Designing a nanobody against Campylobacter corcagiensis ribonuclease P protein

The target is the protein component of Campylobacter corcagiensis ribonuclease P, the enzyme that trims the 5' leader from precursor tRNAs.

Target sequence: MGGLVEFSPVKSQEFSIVYEKAKKWHCDPAVVYYLASSDNKFGVIASKKIGNAVKRNRAKRVVRAAFLELKDRLKPGIYVIITRANINDMEFSSVVKSLKWSFKRLEAEK

Starting nanobody (VHH): DVQLQESGGGLVQAGGSLRLSCAASGSVDDFILMGWWRQAPGKEREFVARILINGSTKLADSVKGRFTISIDSAENTLALQMNRLKPEDTAVYYCFADEVGEYWGQGTQVTVSS

Predicted complex (target, then binder):
Amino acid sequence: MGGLVEFSPVKSQEFSIVYEKAKKWHCDPAVVYYLASSDNKFGVIASKKIGNAVKRNRAKRVVRAAFLELKDRLKPGIYVIITRANINDMEFSSVVKSLKWSFKRLEAEK
Amino acid sequence: DVQLQESGGGLVQAGGSLRLSCAASGSVDDFILMGWWRQAPGKEREFVARILINGSTKLADSVKGRFTISIDSAENTLALQMNRLKPEDTAVYYCFADEVGEYWGQGTQVTVSS
């Protein structure tokens, strides 16, 4: 059964649990939360500091794209990424590198 | 660097109400968490209520149904509405915020007389 690792959305109440129990790491584009679990869940929260709705939606898309590049290297669990304003000033490859480092520091890589 | 300043404390009769406010030097909408903790004499600081960046709230069991936490974006303040106060609510109440660091206010005294 090889194949795609799928992640379902993190719900609002689940973020409360993640905030309280998860390991977290701060990097330039984001704050990254990881909670080990048999369920695979992923969520993105955009800070209002980023700007208007267009800028916030772009920031979320960048994080989702970076997560998709990295997800198959990750352990099972619940991932929440809160974007920071810096993300709008970063090249996509730099965002990916920062998130990959964050997952390594969180011991979330396989 | 974030500075937090509480206000609204004081002396109140049991059954009464108080509204605490916390002014922040940064935008209250940008913290991952803002909340209230309290410390009674001789006791450890304990959780009262918090609100997360996604709007989710949590209150300690001892204050559910009596206290309400909210953010006023227009005033740039965090608030705690405290109703049906009891003597055991007597404590110094501290505003707390979390983002790239943990920040505490100086505290405001709430005293509930029987």

The site takes in helical target residues (S12, Q13, F15, S16, Y19, E20, K48, K49), strand residues (K24, H26, V31, Y33, I45, I82) and loop residues S47 and R84. Numbering runs sequentially along each chain, without an antibody scheme. All structures and binding changes here are computational predictions, not experimental observations.

Edits are to the nanobody, and each mutant is built on and compared with the baseline, the best design so far. The first baseline is the starting nanobody, which the model cannot place reliably on the target.

1. D30->W/I32->Y, both in CDR1, is predicted to diminish binding. A small acid and a branched aliphatic residue give way to bulky aromatics. Neither design has a dependable pose, so there are no contacts to explain the drop, and the edits cannot be judged separately.

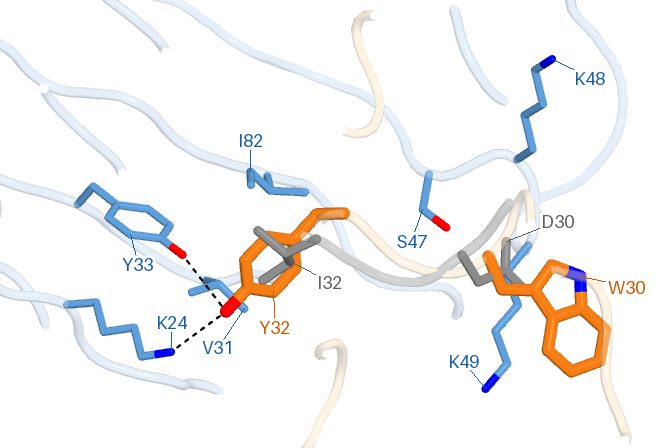
D30->W/I32->Y near target V31, Y33 and K49, with old side chains gray, new ones orange and target residues blue. Here and below, any dashes link polar atoms that lie close in one sampled model; the text counts only contacts that most of the models share.

2. With N54->S in CDR2, predicted binding is weaker. Serine stays polar but has less reach than the amide. The binding mode remains unresolved, so I can't tie this to a particular contact.

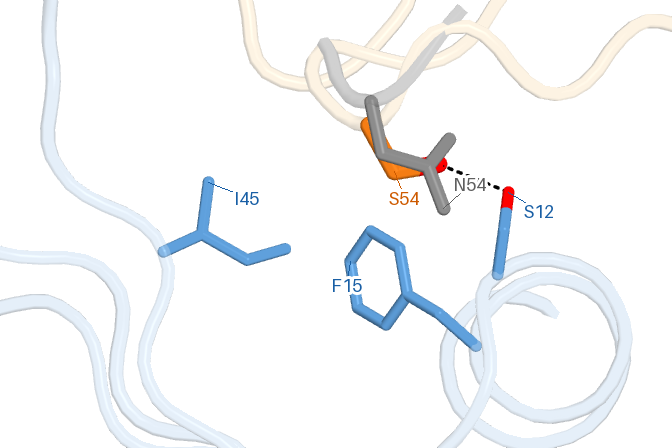
N54->S with target S12, F15 and I45.

3. I53->T in CDR2 underperforms in silico. Threonine keeps the branching but trades hydrocarbon for a hydroxyl. The position may need a nonpolar side chain, though without a trustworthy pose that is a guess.

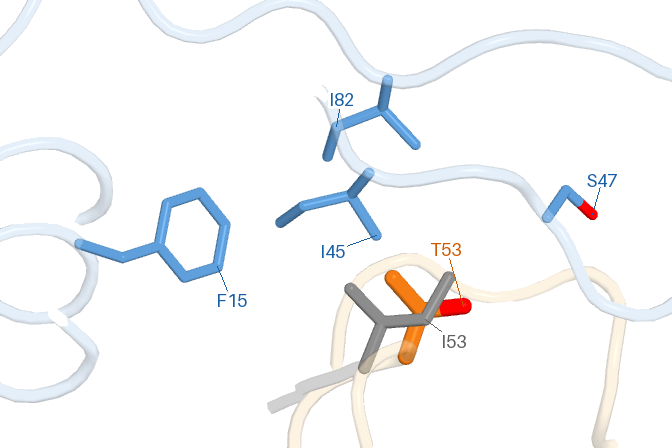
I53->T with target F15, I45, S47 and I82.

4. K58->H, also in CDR2, is expected to hurt. A long, flexible cation becomes a shorter, mostly neutral ring. The placement is still uncertain, leaving it open whether charge or reach matters.

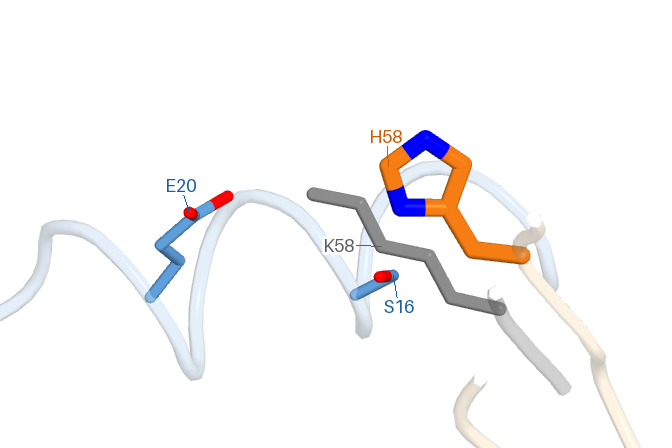
K58->H with target S16 and E20.

5. I32->V/L52->S is expected to reduce affinity. Together the edits strip hydrophobic surface from CDR1 and CDR2. No reliable pose emerges, and either edit could be responsible.

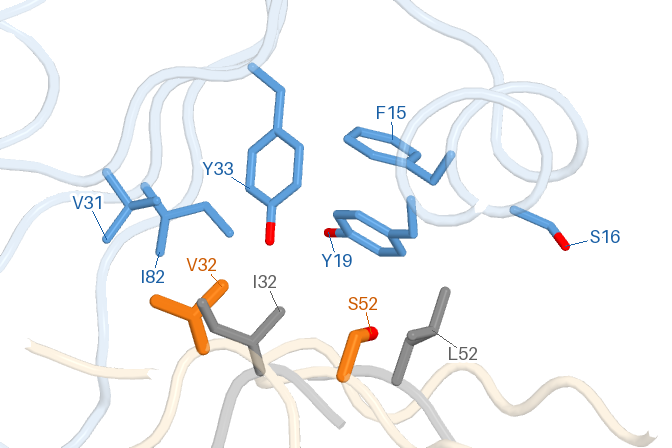
I32->V/L52->S with target F15, Y19, V31 and I82.

6. S56->H in CDR2 leaves predicted binding about the same. The larger polar ring does not settle the nanobody onto the target, and the starting design stays the baseline.

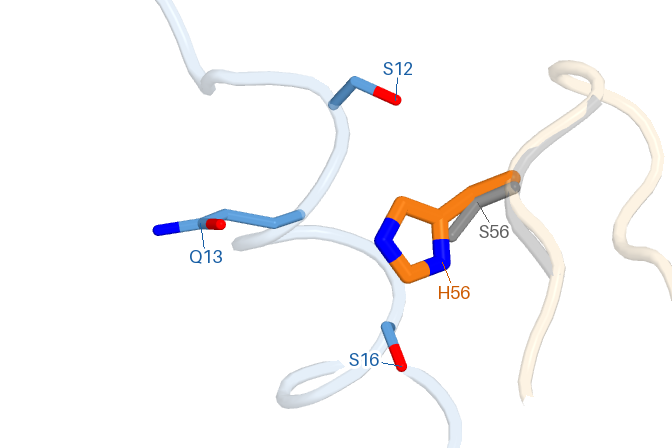
S56->H with target S12, Q13 and S16.

7. S56->V is predicted to boost binding. A credible pose now appears, with the valine resting against target S12. A compact nonpolar group may cover this patch of helix better than a hydroxyl does, although serine offers no pose for comparison. This mutant becomes the baseline.

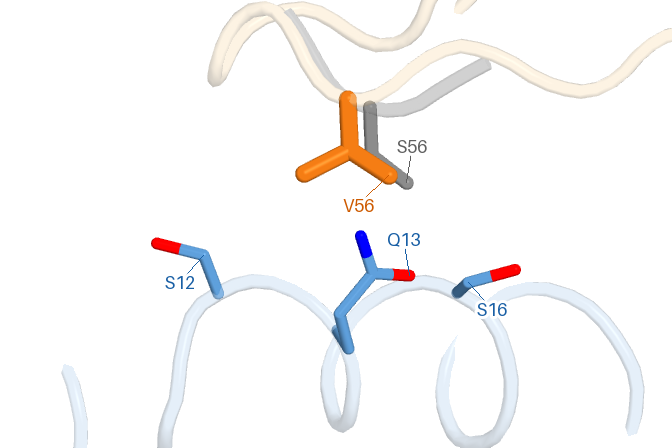
S56->V with target S12, Q13 and S16.

8. For N54->V, predicted binding is much weaker. In the baseline, N54 hydrogen bonds to the backbone of target S12. Valine's side chain cannot do that, and the pose becomes unreliable. Since serine also fell short here, the amide's length and bonding geometry probably both matter.

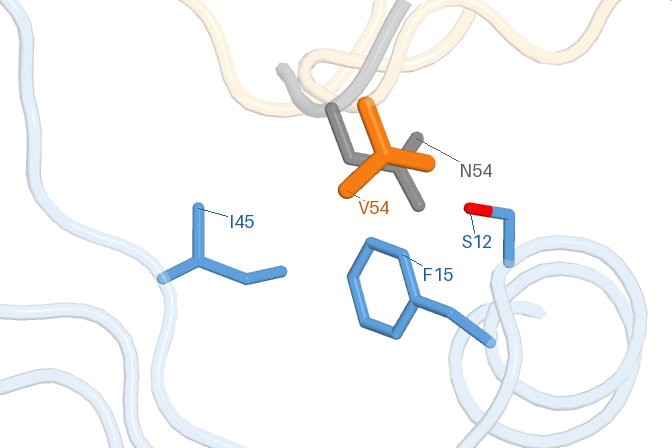
N54->V with target S12, F15 and I45.

9. L33->F/K58->R underperforms badly in silico. Beforehand, L33 in CDR1 lies against target Y19 and K58 forms a salt bridge with target E20; afterwards there is no dependable pose. Arginine keeps the charge, which makes crowding by phenylalanine a tempting explanation, but neither edit is tested alone.

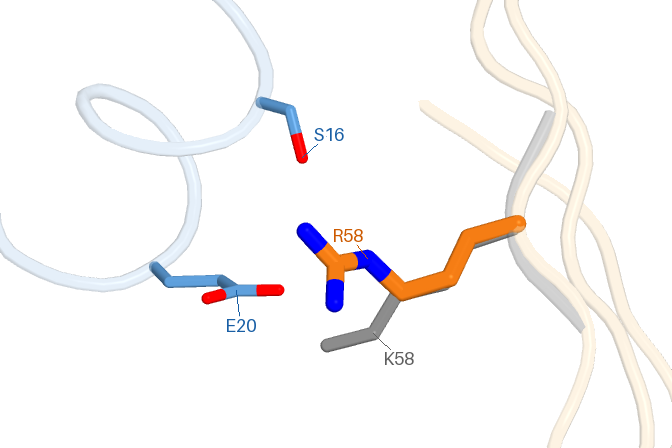
K58->R laid onto the baseline's pose, with target S16 and E20.

10. L33->A/T57->I is expected to enhance affinity greatly. Alanine still touches target Y19, while CDR2 position 57 has no consistent target contact before or after. Elsewhere, nanobody R50 comes to rest on Y19, and nanobody E99 gains a backbone hydrogen bond with target H26. Trimming position 33 may let the surfaces fit more closely, though I57 could contribute by shaping the loop. Both edits enter the baseline.

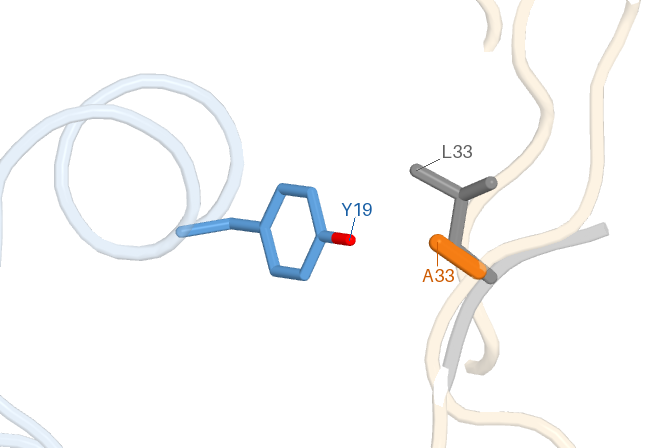
L33->A with target Y19.

11. I32->N is predicted to diminish binding. Isoleucine sits in a hydrophobic patch formed by target Y19, V31, Y33 and I82, whereas asparagine keeps hold of only I82. A polar amide is probably a poor substitute for hydrocarbon on this surface.

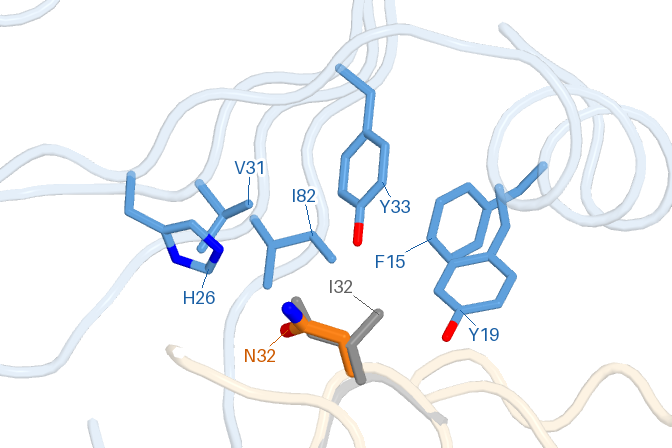
I32->N with target Y19, V31, Y33 and I82.

12. D30->N makes no real difference to predicted binding. Both side chains lean on target K49, and asparagine adds a hydrogen bond to its backbone. That bond may offset the lost negative charge, or neither may matter much. The baseline keeps D30.

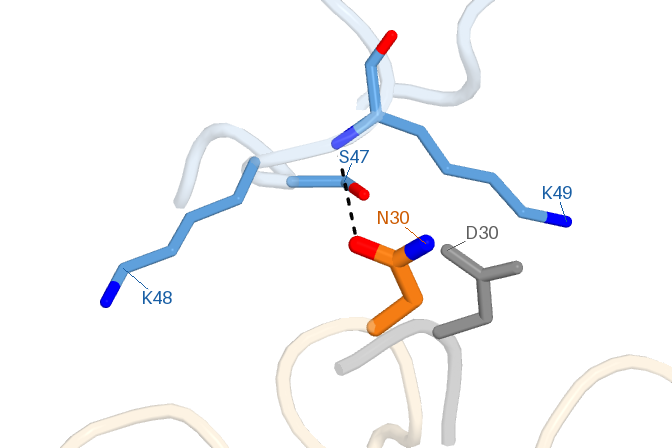
D30->N with target S47, K48 and K49.

13. V56->E is expected to hurt. Glutamate touches target S12 and Q13 just as valine does, but nanobody R50 loses its hydrogen bond to target S16 and its contact with Y19. The carboxylate has no positive partner among the residues it touches, and it may draw R50 out of position.

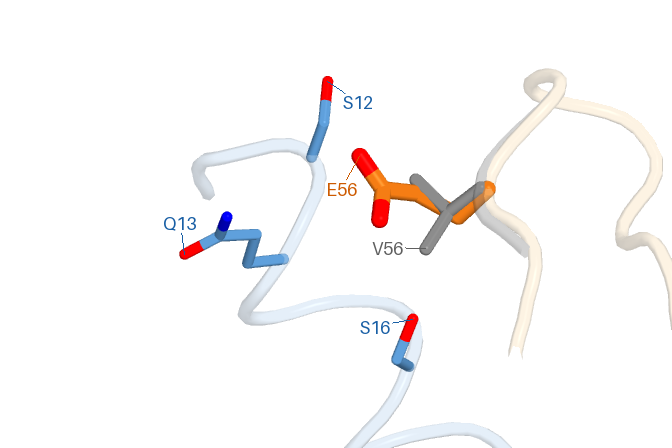
V56->E with target S12, Q13 and S16.

14. With K58->F, predicted binding is weaker. The salt bridge to target E20 disappears, and the ring only grazes target S16. Taken with the earlier histidine result, this suggests that a cation able to reach E20 is worth more here than a ring.

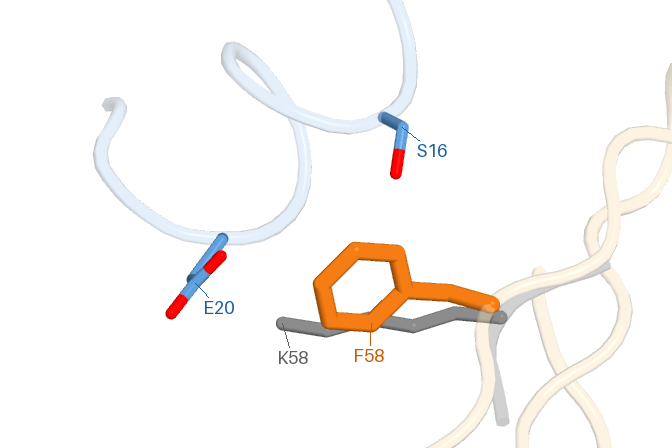
K58->F with target S16 and E20.

15. I32->Y/L52->E is expected to reduce affinity sharply. In the baseline, I32 occupies its hydrophobic patch and L52 lies across target F15, S16 and Y19. The mutant can no longer be placed reliably. Tyrosine may be too large, and burying glutamate against aromatic rings should be costly, but the two effects are confounded.

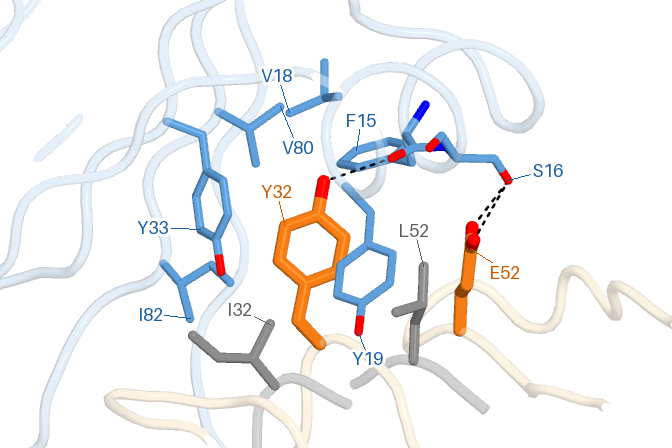
I32->Y/L52->E with target F15, S16, Y19, Y33 and I82.

16. L52->F is predicted to diminish binding severely. Phenylalanine meets the same target residues, F15, S16 and Y19, but its neighbors suffer. Nanobody R50 loses its hydrogen bond to S16, and I53 leaves target I45. N54 gives up its bond to the S12 backbone and touches I45 instead. The larger ring seems to displace CDR2, so hydrophobicity alone is not enough.

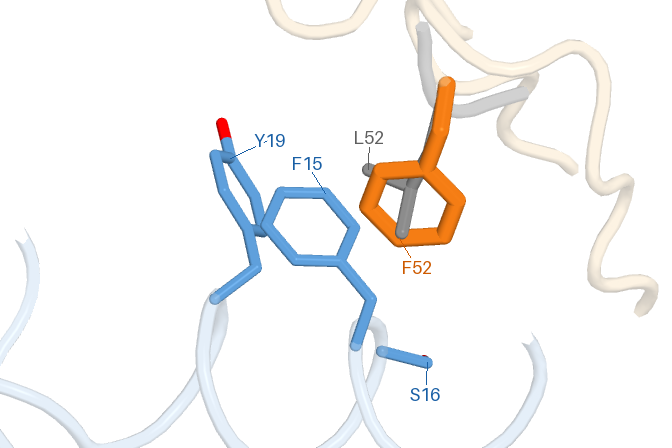
L52->F with target F15, S16 and Y19.

17. I53->F underperforms by a wide margin in silico. Isoleucine nestles against target I45, S47 and I82; the ring keeps I45 but swaps the others for F15. Nanobody I32 shifts from target V31 to F15, and both the R50 salt bridge to E20 and the N54 bond to S12 break. New contacts, from nanobody E99 to target K49 and a backbone hydrogen bond between V100 and target H26, evidently don't compensate. With threonine also unfavorable, this position appears to need both the right size and a nonpolar surface.

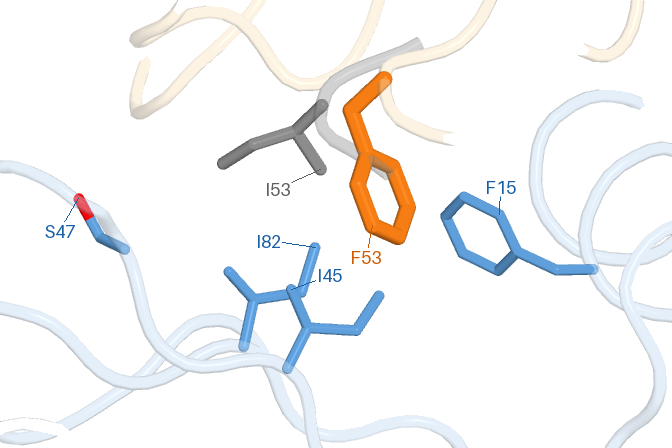
I53->F with target F15, I45, S47 and I82.

18. For D30->Q/A33->W, predicted binding is far weaker. The baseline has D30 against target K49 and A33 against target Y19, while the mutant has no credible pose. Tryptophan overfilling the space beside Y19 would fit the earlier changes at position 33, but glutamine may share the blame.

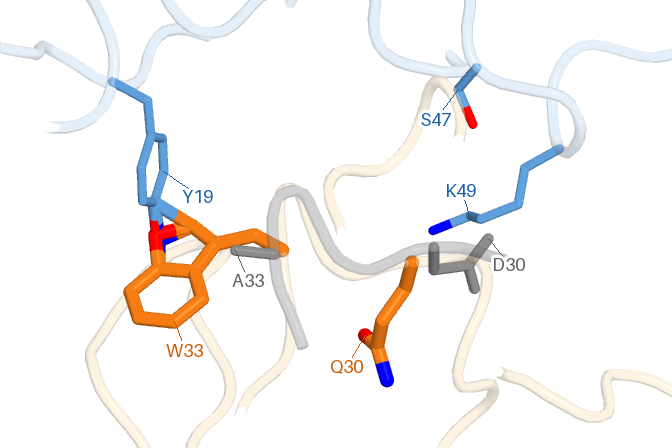
D30->Q/A33->W with target Y19, S47 and K49.

19. V100->K in CDR3 is expected to help. Valine only brushes target H26, while lysine ends up near the similarly charged target R84, and the backbone hydrogen bond between nanobody E99 and H26 is lost. Both changes look unfavorable, so the contacts do not explain the gain. The edit is kept.

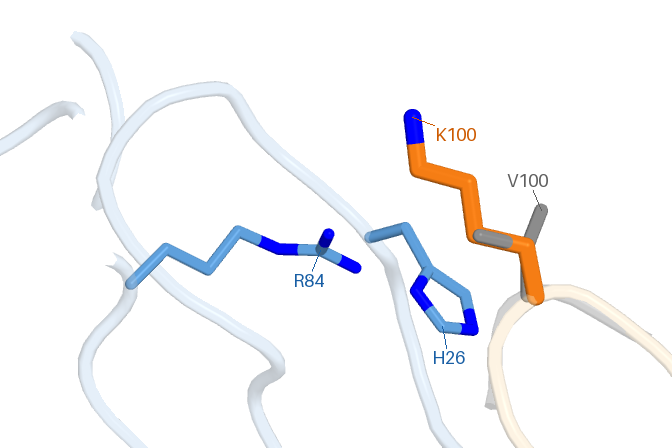
V100->K with target H26 and R84.

The best design overall carries L33->A/S56->V/T57->I/V100->K. Its predicted binding is much stronger than the starting nanobody's, and its interface is modelled with confidence.

Final sequence: DVQLQESGGGLVQAGGSLRLSCAASGSVDDFIAMGWWRQAPGKEREFVARILINGVIKLADSVKGRFTISIDSAENTLALQMNRLKPEDTAVYYCFADEKGEYWGQGTQVTVSS

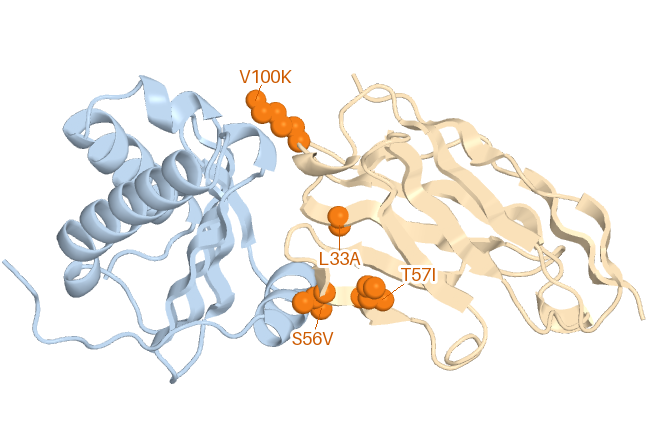
The final complex, with the target pale blue, the nanobody pale orange and side chains that differ from the start as orange spheres.

So what does this target want? The predictions favor medium-sized aliphatic side chains at the core: nanobody I32 on target Y19, V31 and I82, L52 on F15, S16 and Y19, and I53 on I45, S47 and I82. They favor compact V56 against S12 and Q13, and probably a small residue at 33 beside Y19, although alanine is only tested together with I57.

Around that core, the modelled interface relies on matched polar groups. Nanobody N54 hydrogen bonds to the target S12 backbone, R50 and K58 pair with E20, and R50 also engages S16 and Y19. Nanobody D98, never edited, hydrogen bonds to Y19 and pairs with target K24. At the edge, D29 and D30 rest on target K48 and K49, and position 30 accepts asparagine equally well. Lysine is favored over valine at 100, for reasons that remain unclear.

The predictions argue against phenylalanine at 52 or 53, polar replacements at 32 or 53, glutamate at 56, and giving up the amide at 54 or the positive charge at 58. Aromatics at 32 and 33 also look risky, though that evidence comes only from paired edits.